Biochemist: What is the starting design, and what is it set against?

Structural biologist: It is a 64-residue minibinder for a DUF424 family protein from a Candidatus Woesearchaeota archaeon. All structures and binding effects here are computed, not measured.

Biochemist: The target sequence is: MRCVRSKTSCKIIYIIKIYARLLSHTMMIVKIHKCPDGRKVIAVCDPDVLGKKFEKGELQLDLTTDFYKGEEKDKDELLAEIRKGSCNVNIAGKKSVAFFVESKIIEEDNIIEVDGVPHAQAVIIMDD

The binder starts as: QRSLLEKLEFLEDVVEIIAKHHPGMLPFVMNTVRYYERKLRREGDSEEAEEEIEALKSMLRRLQ

A model of the two together, with the target as the first chain:
Amino acid sequence: MRCVRSKTSCKIIYIIKIYARLLSHTMMIVKIHKCPDGRKVIAVCDPDVLGKKFEKGELQLDLTTDFYKGEEKDKDELLAEIRKGSCNVNIAGKKSVAFFVESKIIEEDNIIEVDGVPHAQAVIIMDD
Amino acid sequence: QRSLLEKLEFLEDVVEIIAKHHPGMLPFVMNTVRYYERKLRREGDSEEAEEEIEALKSMLRRLQ
């Protein structure tokens, strides 16, 4: 079967894929916890893992707690928080971890997977 | 420069936050400590960083 006759259908599908990709890359749940000295622990997760619990042996990745229960932020809003000063990032979910790996904040050997869900943590030191 | 020691010292505050808000995540902090320990071994020889790693491990074992 050929799709040559329906240029509009192919363009609409391509546009839908672009929007789906943009939406999948813009949404993370972000919760900020402040240390006594004003530095931050930033909990980040994918919306679709929030409120769930994953287990592998003795390890339990529990996303039902208030630690991850934050607000939606796009990547630009999140990066703005990170750049304000030194912080810790605590990241759960395929999309969120992939974003931090792509940004070169997290290395692959710093990732743990629990029941197919990746988690990573890093300290970021800012000298600005 | 002394970036790894700064990260380890900050991680003590991180342990405190996690212990308060989500103690179930403390084993994941141990993984981060071991990751930094591997990096320290590759870069050499800071006694302060080695002492901080052992202090963090001891703290984490006690809390778990």

How does it sit?

Structural biologist: Two helices lie across a surface made largely of target strands. Helix 1 runs from the target's I125 toward C35, the connecting loop rests near its F67 and Y68, and helix 2 returns past its L61 toward D109.

Biochemist: What does K to R at position 7 do?

Structural biologist: It underperforms in silico. Both side chains lie against the target's V123 and I125, so the contacts don't explain the drop. The starting sequence remains our working design, which each round builds on and is compared with.

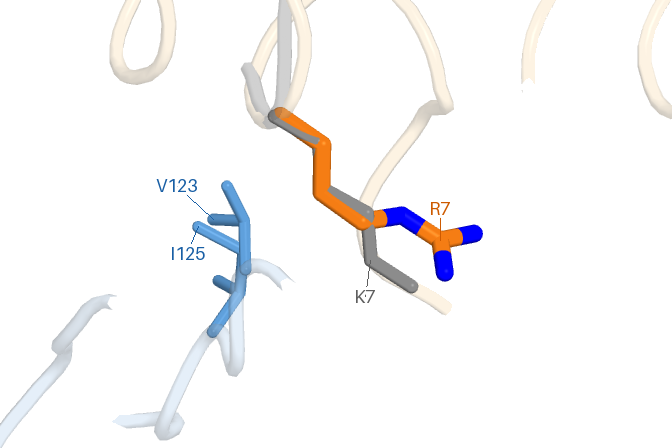
K to R at position 7 beside target V123 and I125, with the old side chain gray, the new one orange and target residues blue. Throughout, dashed lines are the polar contacts of just the one model drawn; the description keeps to bonds found in a majority of the models.

Biochemist: And L to I at position 11, with Y to L at 35?

Structural biologist: Predicted affinity is far lower, and no reliable pose emerges. L11 in helix 1 only grazed the target, while Y35 in helix 2 hydrogen-bonded to target E107 and lay against D109 and N110. Leucine cannot make that bond, but this pair doesn't isolate the cause.

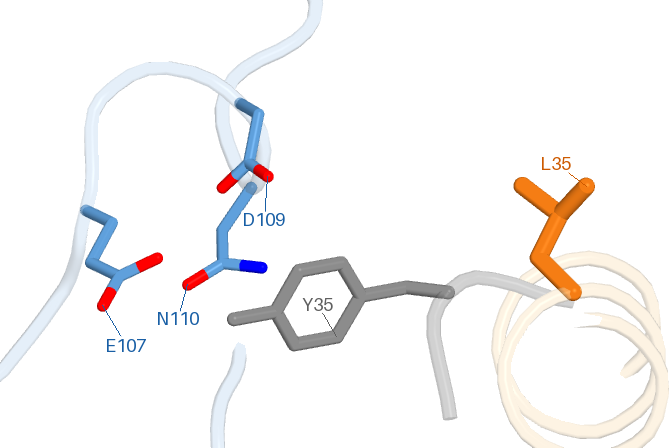
Y to L at position 35, with target E107, D109 and N110.

Biochemist: F to W at position 10?

Structural biologist: That is expected to hurt. F10 in helix 1 nestles among the target's R39, S86, C87 and V123. Tryptophan also reaches N88 and I125, but the binder's M25 loses target L61. Perhaps the larger ring shifts the fit.

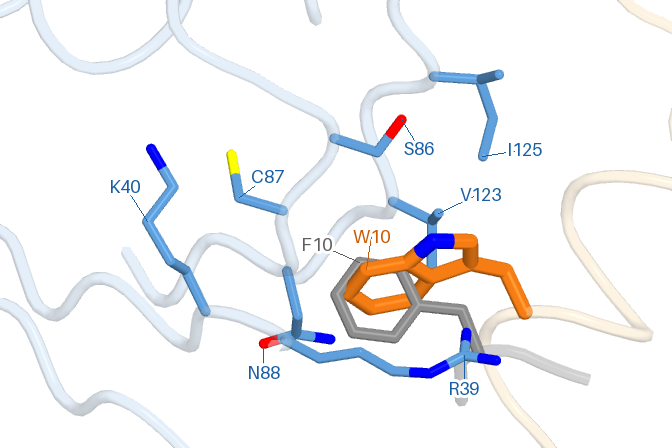
F to W at position 10, with target R39, S86, C87, N88, V123 and I125.

Biochemist: What about F to V at position 10, plus F to L at 28?

Structural biologist: The pair underperforms badly in silico, with no dependable pose. F28 in helix 2 covered a largely hydrophobic target patch including L59, L61, I112 and V114. Shrinking both side chains may remove too much buried surface.

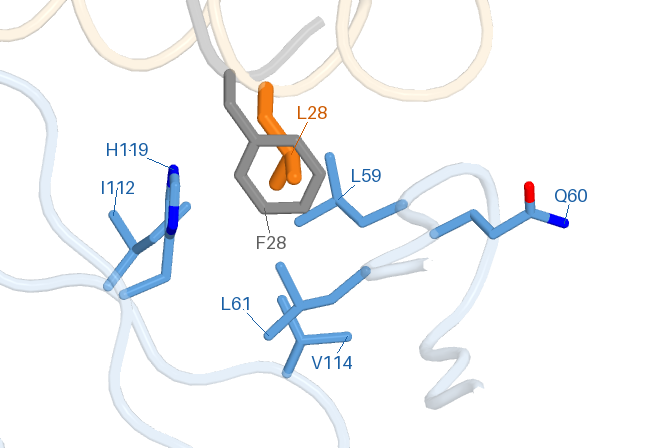
F to L at position 28, with target L59, Q60, L61, I112, V114 and H119.

Biochemist: And E to R at position 6, with F to L at 28?

Structural biologist: Predicted affinity is lower. R6 in helix 1 keeps target I125 and adds a salt bridge to D127, but L28 loses Q60, I112 and V114. The thinner coverage may be responsible, though neither mutation appears alone.

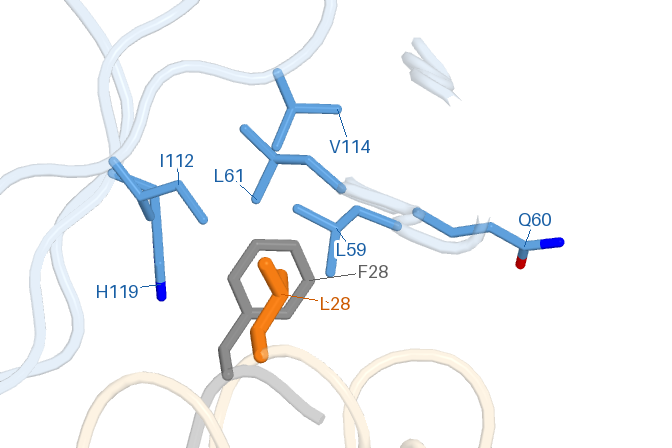
F to L at position 28, with target L59, Q60, L61, I112, V114 and H119.

Biochemist: How does L to I at position 11 fare alone?

Structural biologist: It is expected to hurt. Leucine brushed the target's N88, Q121 and V123, while isoleucine settles against V123. That suggests no obvious penalty, although branching near the backbone suits a helix less well.

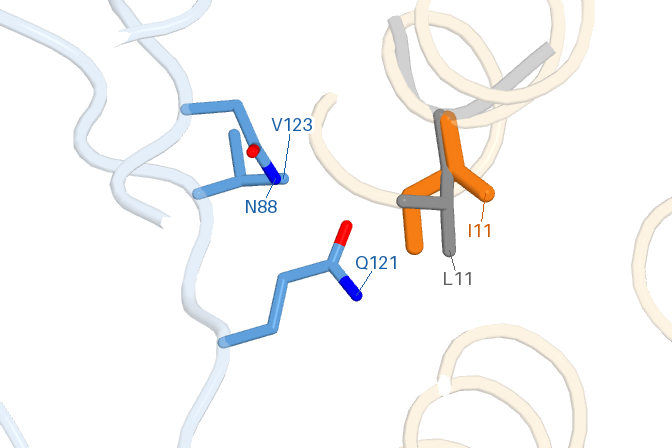
L to I at position 11, with target N88, Q121 and V123.

Biochemist: Y to E at position 35?

Structural biologist: Predicted affinity falls sharply, and there is no trustworthy pose. Glutamate would bring negative charge to the target's acidic E107 and D109, while giving up tyrosine's ring and hydrogen-bond donor.

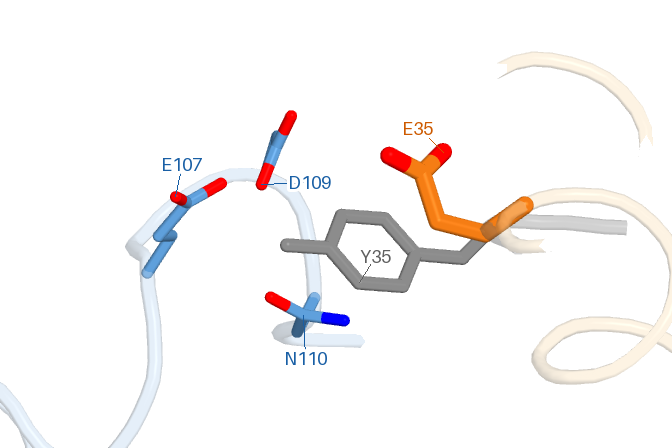
Y to E at position 35, with target E107, D109 and N110.

Biochemist: What about E to R at position 6, with N to M at 31?

Structural biologist: This outperforms in silico and becomes the working design. R6 bridges to target D127, and M31 in helix 2 reaches L59 as well as asparagine's partner, I112. The binder's Y35 gains a hydrogen bond to target D109, while its R38 loses one. Charge pairing and hydrophobic burial could both contribute.

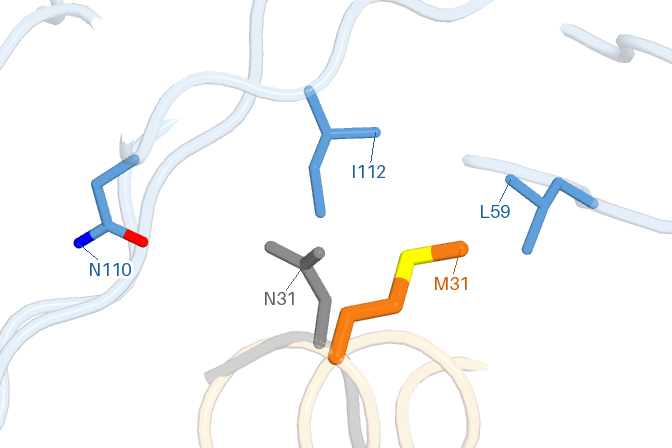
N to M at position 31, with target L59, N110 and I112.

Biochemist: Y to T at position 36?

Structural biologist: That is expected to hurt considerably. Y36 in helix 2 hydrogen-bonded to the backbone of target V123. Threonine, probably too short to reach, makes no lasting contact, and the binder's I18 also loses target F67.

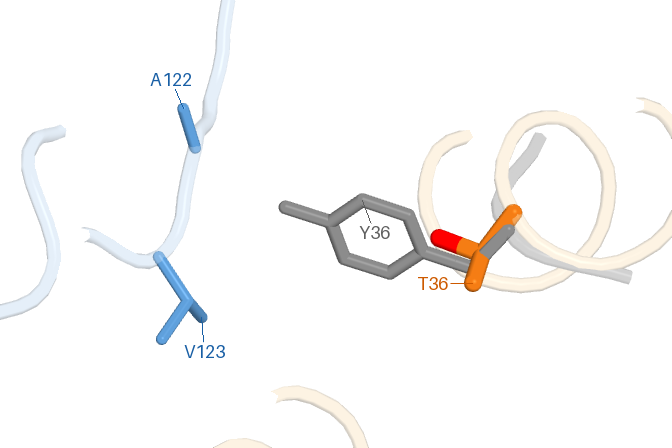
Y to T at position 36, with target A122 and V123.

Biochemist: And Y to R at position 35?

Structural biologist: It underperforms heavily in silico, without a credible pose. Positive charge might seem to suit the target's E107 and D109, but tyrosine's flat ring and hydroxyl appear to matter more.

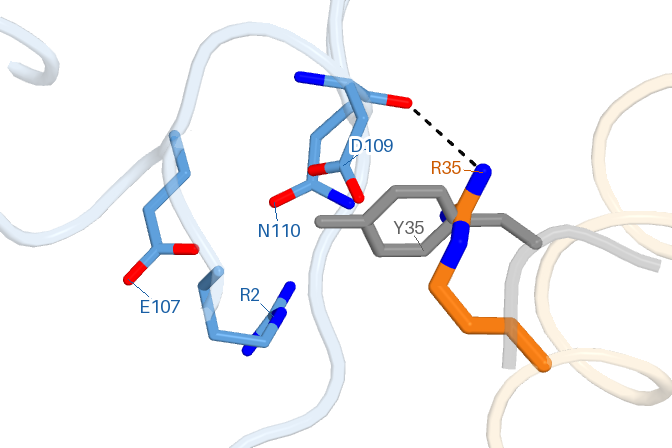
Y to R at position 35, with target R2, E107, D109 and N110.

Biochemist: Y to M at position 36?

Structural biologist: Predicted affinity is lower. Methionine has no hydroxyl for the target's V123 backbone and finds no stable contact. It costs less than threonine, perhaps because it retains more bulk.

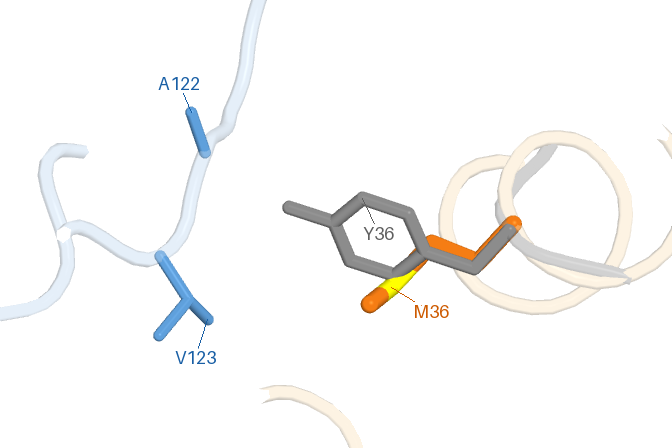
Y to M at position 36, with target A122 and V123.

Biochemist: F to M at position 10, with R to H at 42?

Structural biologist: Together they are expected to hurt. M10 trades the target's R39 for S86, keeping C87 and V123. In helix 2, R42 only skimmed target D109; histidine loses that contact, and the binder's K39 forms a salt bridge there. The mutations' shares are unclear.

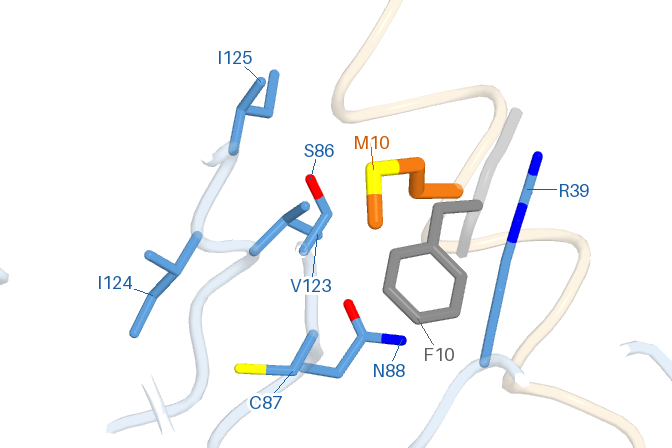
F to M at position 10, with target R39, S86, C87, V123 and neighbours.

Biochemist: F to Q at position 10?

Structural biologist: Glutamine underperforms in silico. It touches the target's S86 and V123 but loses R39 and C87. A flexible, polar side chain probably fills this site poorly.

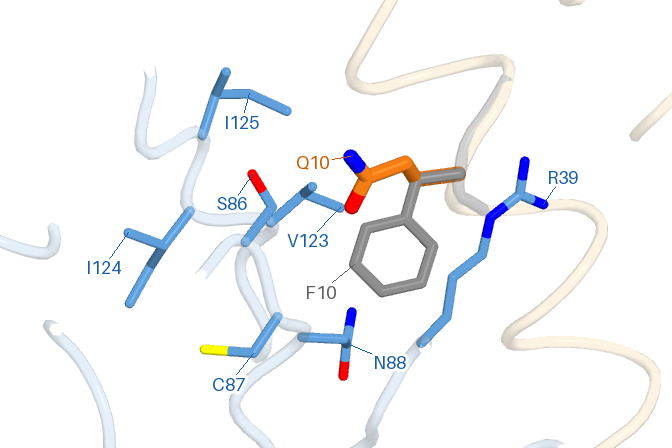
F to Q at position 10, with target R39, S86, C87, V123 and neighbours.

Biochemist: S to D at position 3, plus V to P at 14?

Structural biologist: Predicted affinity is much lower, with no convincing pose. S3 scarcely met target I125, whereas V14 sat against V41 and N88. Proline in the middle of helix 1 is the likelier culprit, since it breaks backbone hydrogen bonding, but it isn't isolated.

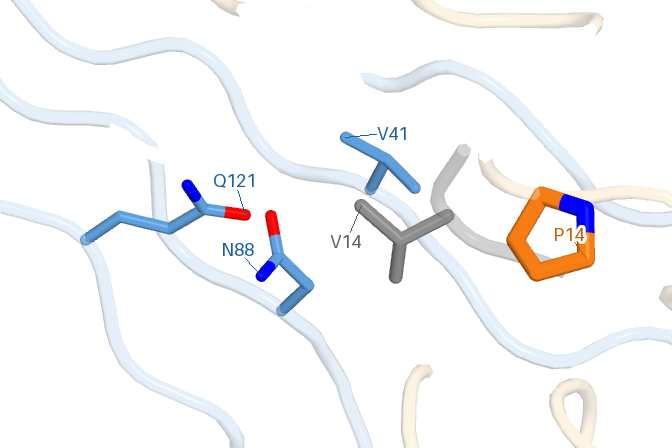
V to P at position 14, laid onto the working design's pose, with target V41, N88 and Q121.

Biochemist: And F to M at position 10 alone?

Structural biologist: It is expected to hurt greatly. Methionine touches the target's S86 and V123, losing R39 and C87. The larger drop suggests that histidine at 42 cushioned the earlier pair, though the contacts don't clearly show how.

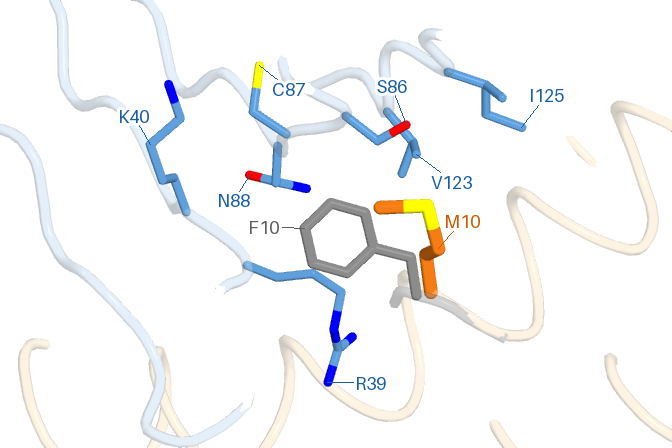
F to M at position 10, with target R39, S86, C87, V123 and neighbours.

Biochemist: I to V at position 17?

Structural biologist: Predicted affinity is higher, so this becomes the working design. Valine in helix 1 keeps the target's H33, C35 and V41, and the binder's D13 now reaches C35 too. The smaller side chain may let the helix settle closer.

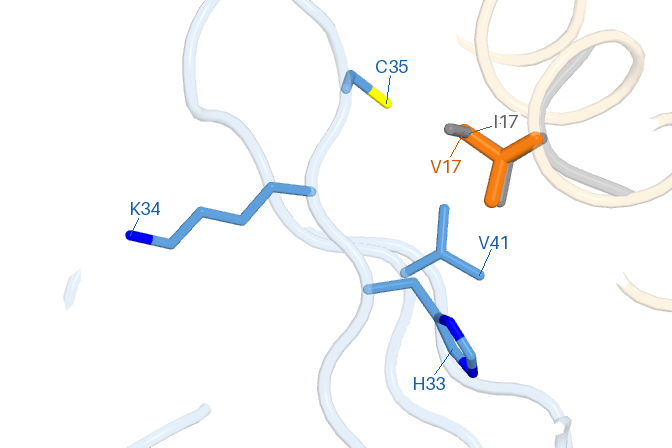
I to V at position 17, with target H33, K34, C35 and V41.

Biochemist: F to I at position 10?

Structural biologist: Predicted affinity is essentially unchanged, and the working design stays. Isoleucine keeps the target's R39 and V123 but loses S86 and C87. Along the binder, V14 and I18 gain contacts while D13 and V17 lose some. That repacking may compensate, so a ring is apparently not essential here.

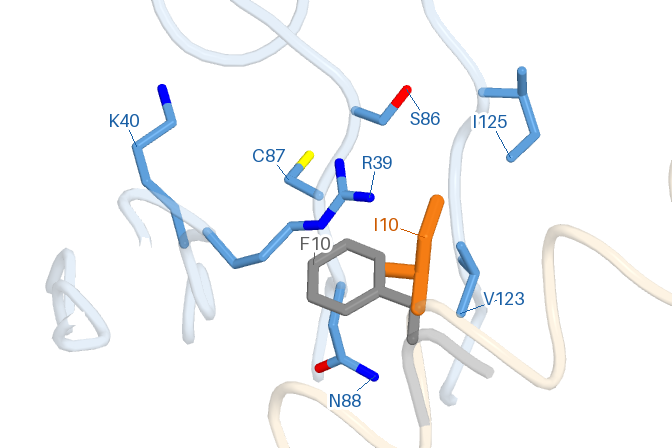
F to I at position 10, with target R39, S86, C87, V123 and neighbours.

Biochemist: Which design comes out best overall?

Structural biologist: The one carrying E to R at position 6, I to V at 17 and N to M at 31. It outperforms the start in silico, with a confidently modelled interface.

Its sequence is: QRSLLRKLEFLEDVVEVIAKHHPGMLPFVMMTVRYYERKLRREGDSEEAEEEIEALKSMLRRLQ

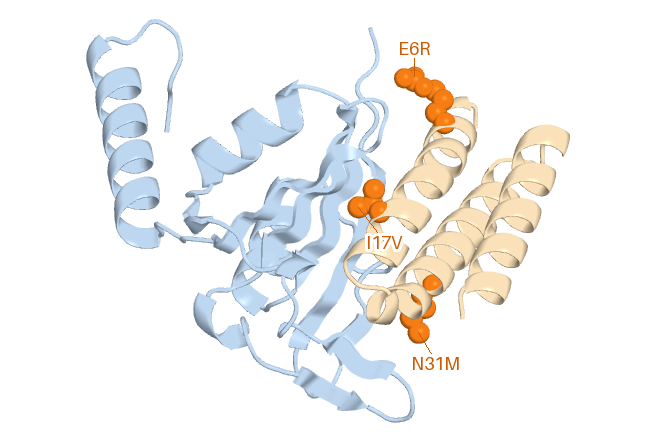
The final complex, with the target pale blue, the binder pale orange and side chains that differ from the start as orange spheres.

Biochemist: So what does this target want from a binder?

Structural biologist: On helix 1, the predictions favor phenylalanine or isoleucine at 10 against target R39 and V123, and a compact valine at 17 against H33, C35 and V41. They prefer lysine at 7 and leucine at 11. Arginine at 6, facing target D127, is favored together with methionine at 31, facing L59 and I112.

On helix 2, they favor tyrosine at 35 for the target's acidic loop and tyrosine at 36 for its V123 backbone. Phenylalanine at 28 seems worth keeping over the hydrophobic patch, though it changes only in pairs. They argue against either charge at 35, threonine or methionine at 36, tryptophan, methionine or glutamine at 10, and probably proline within helix 1.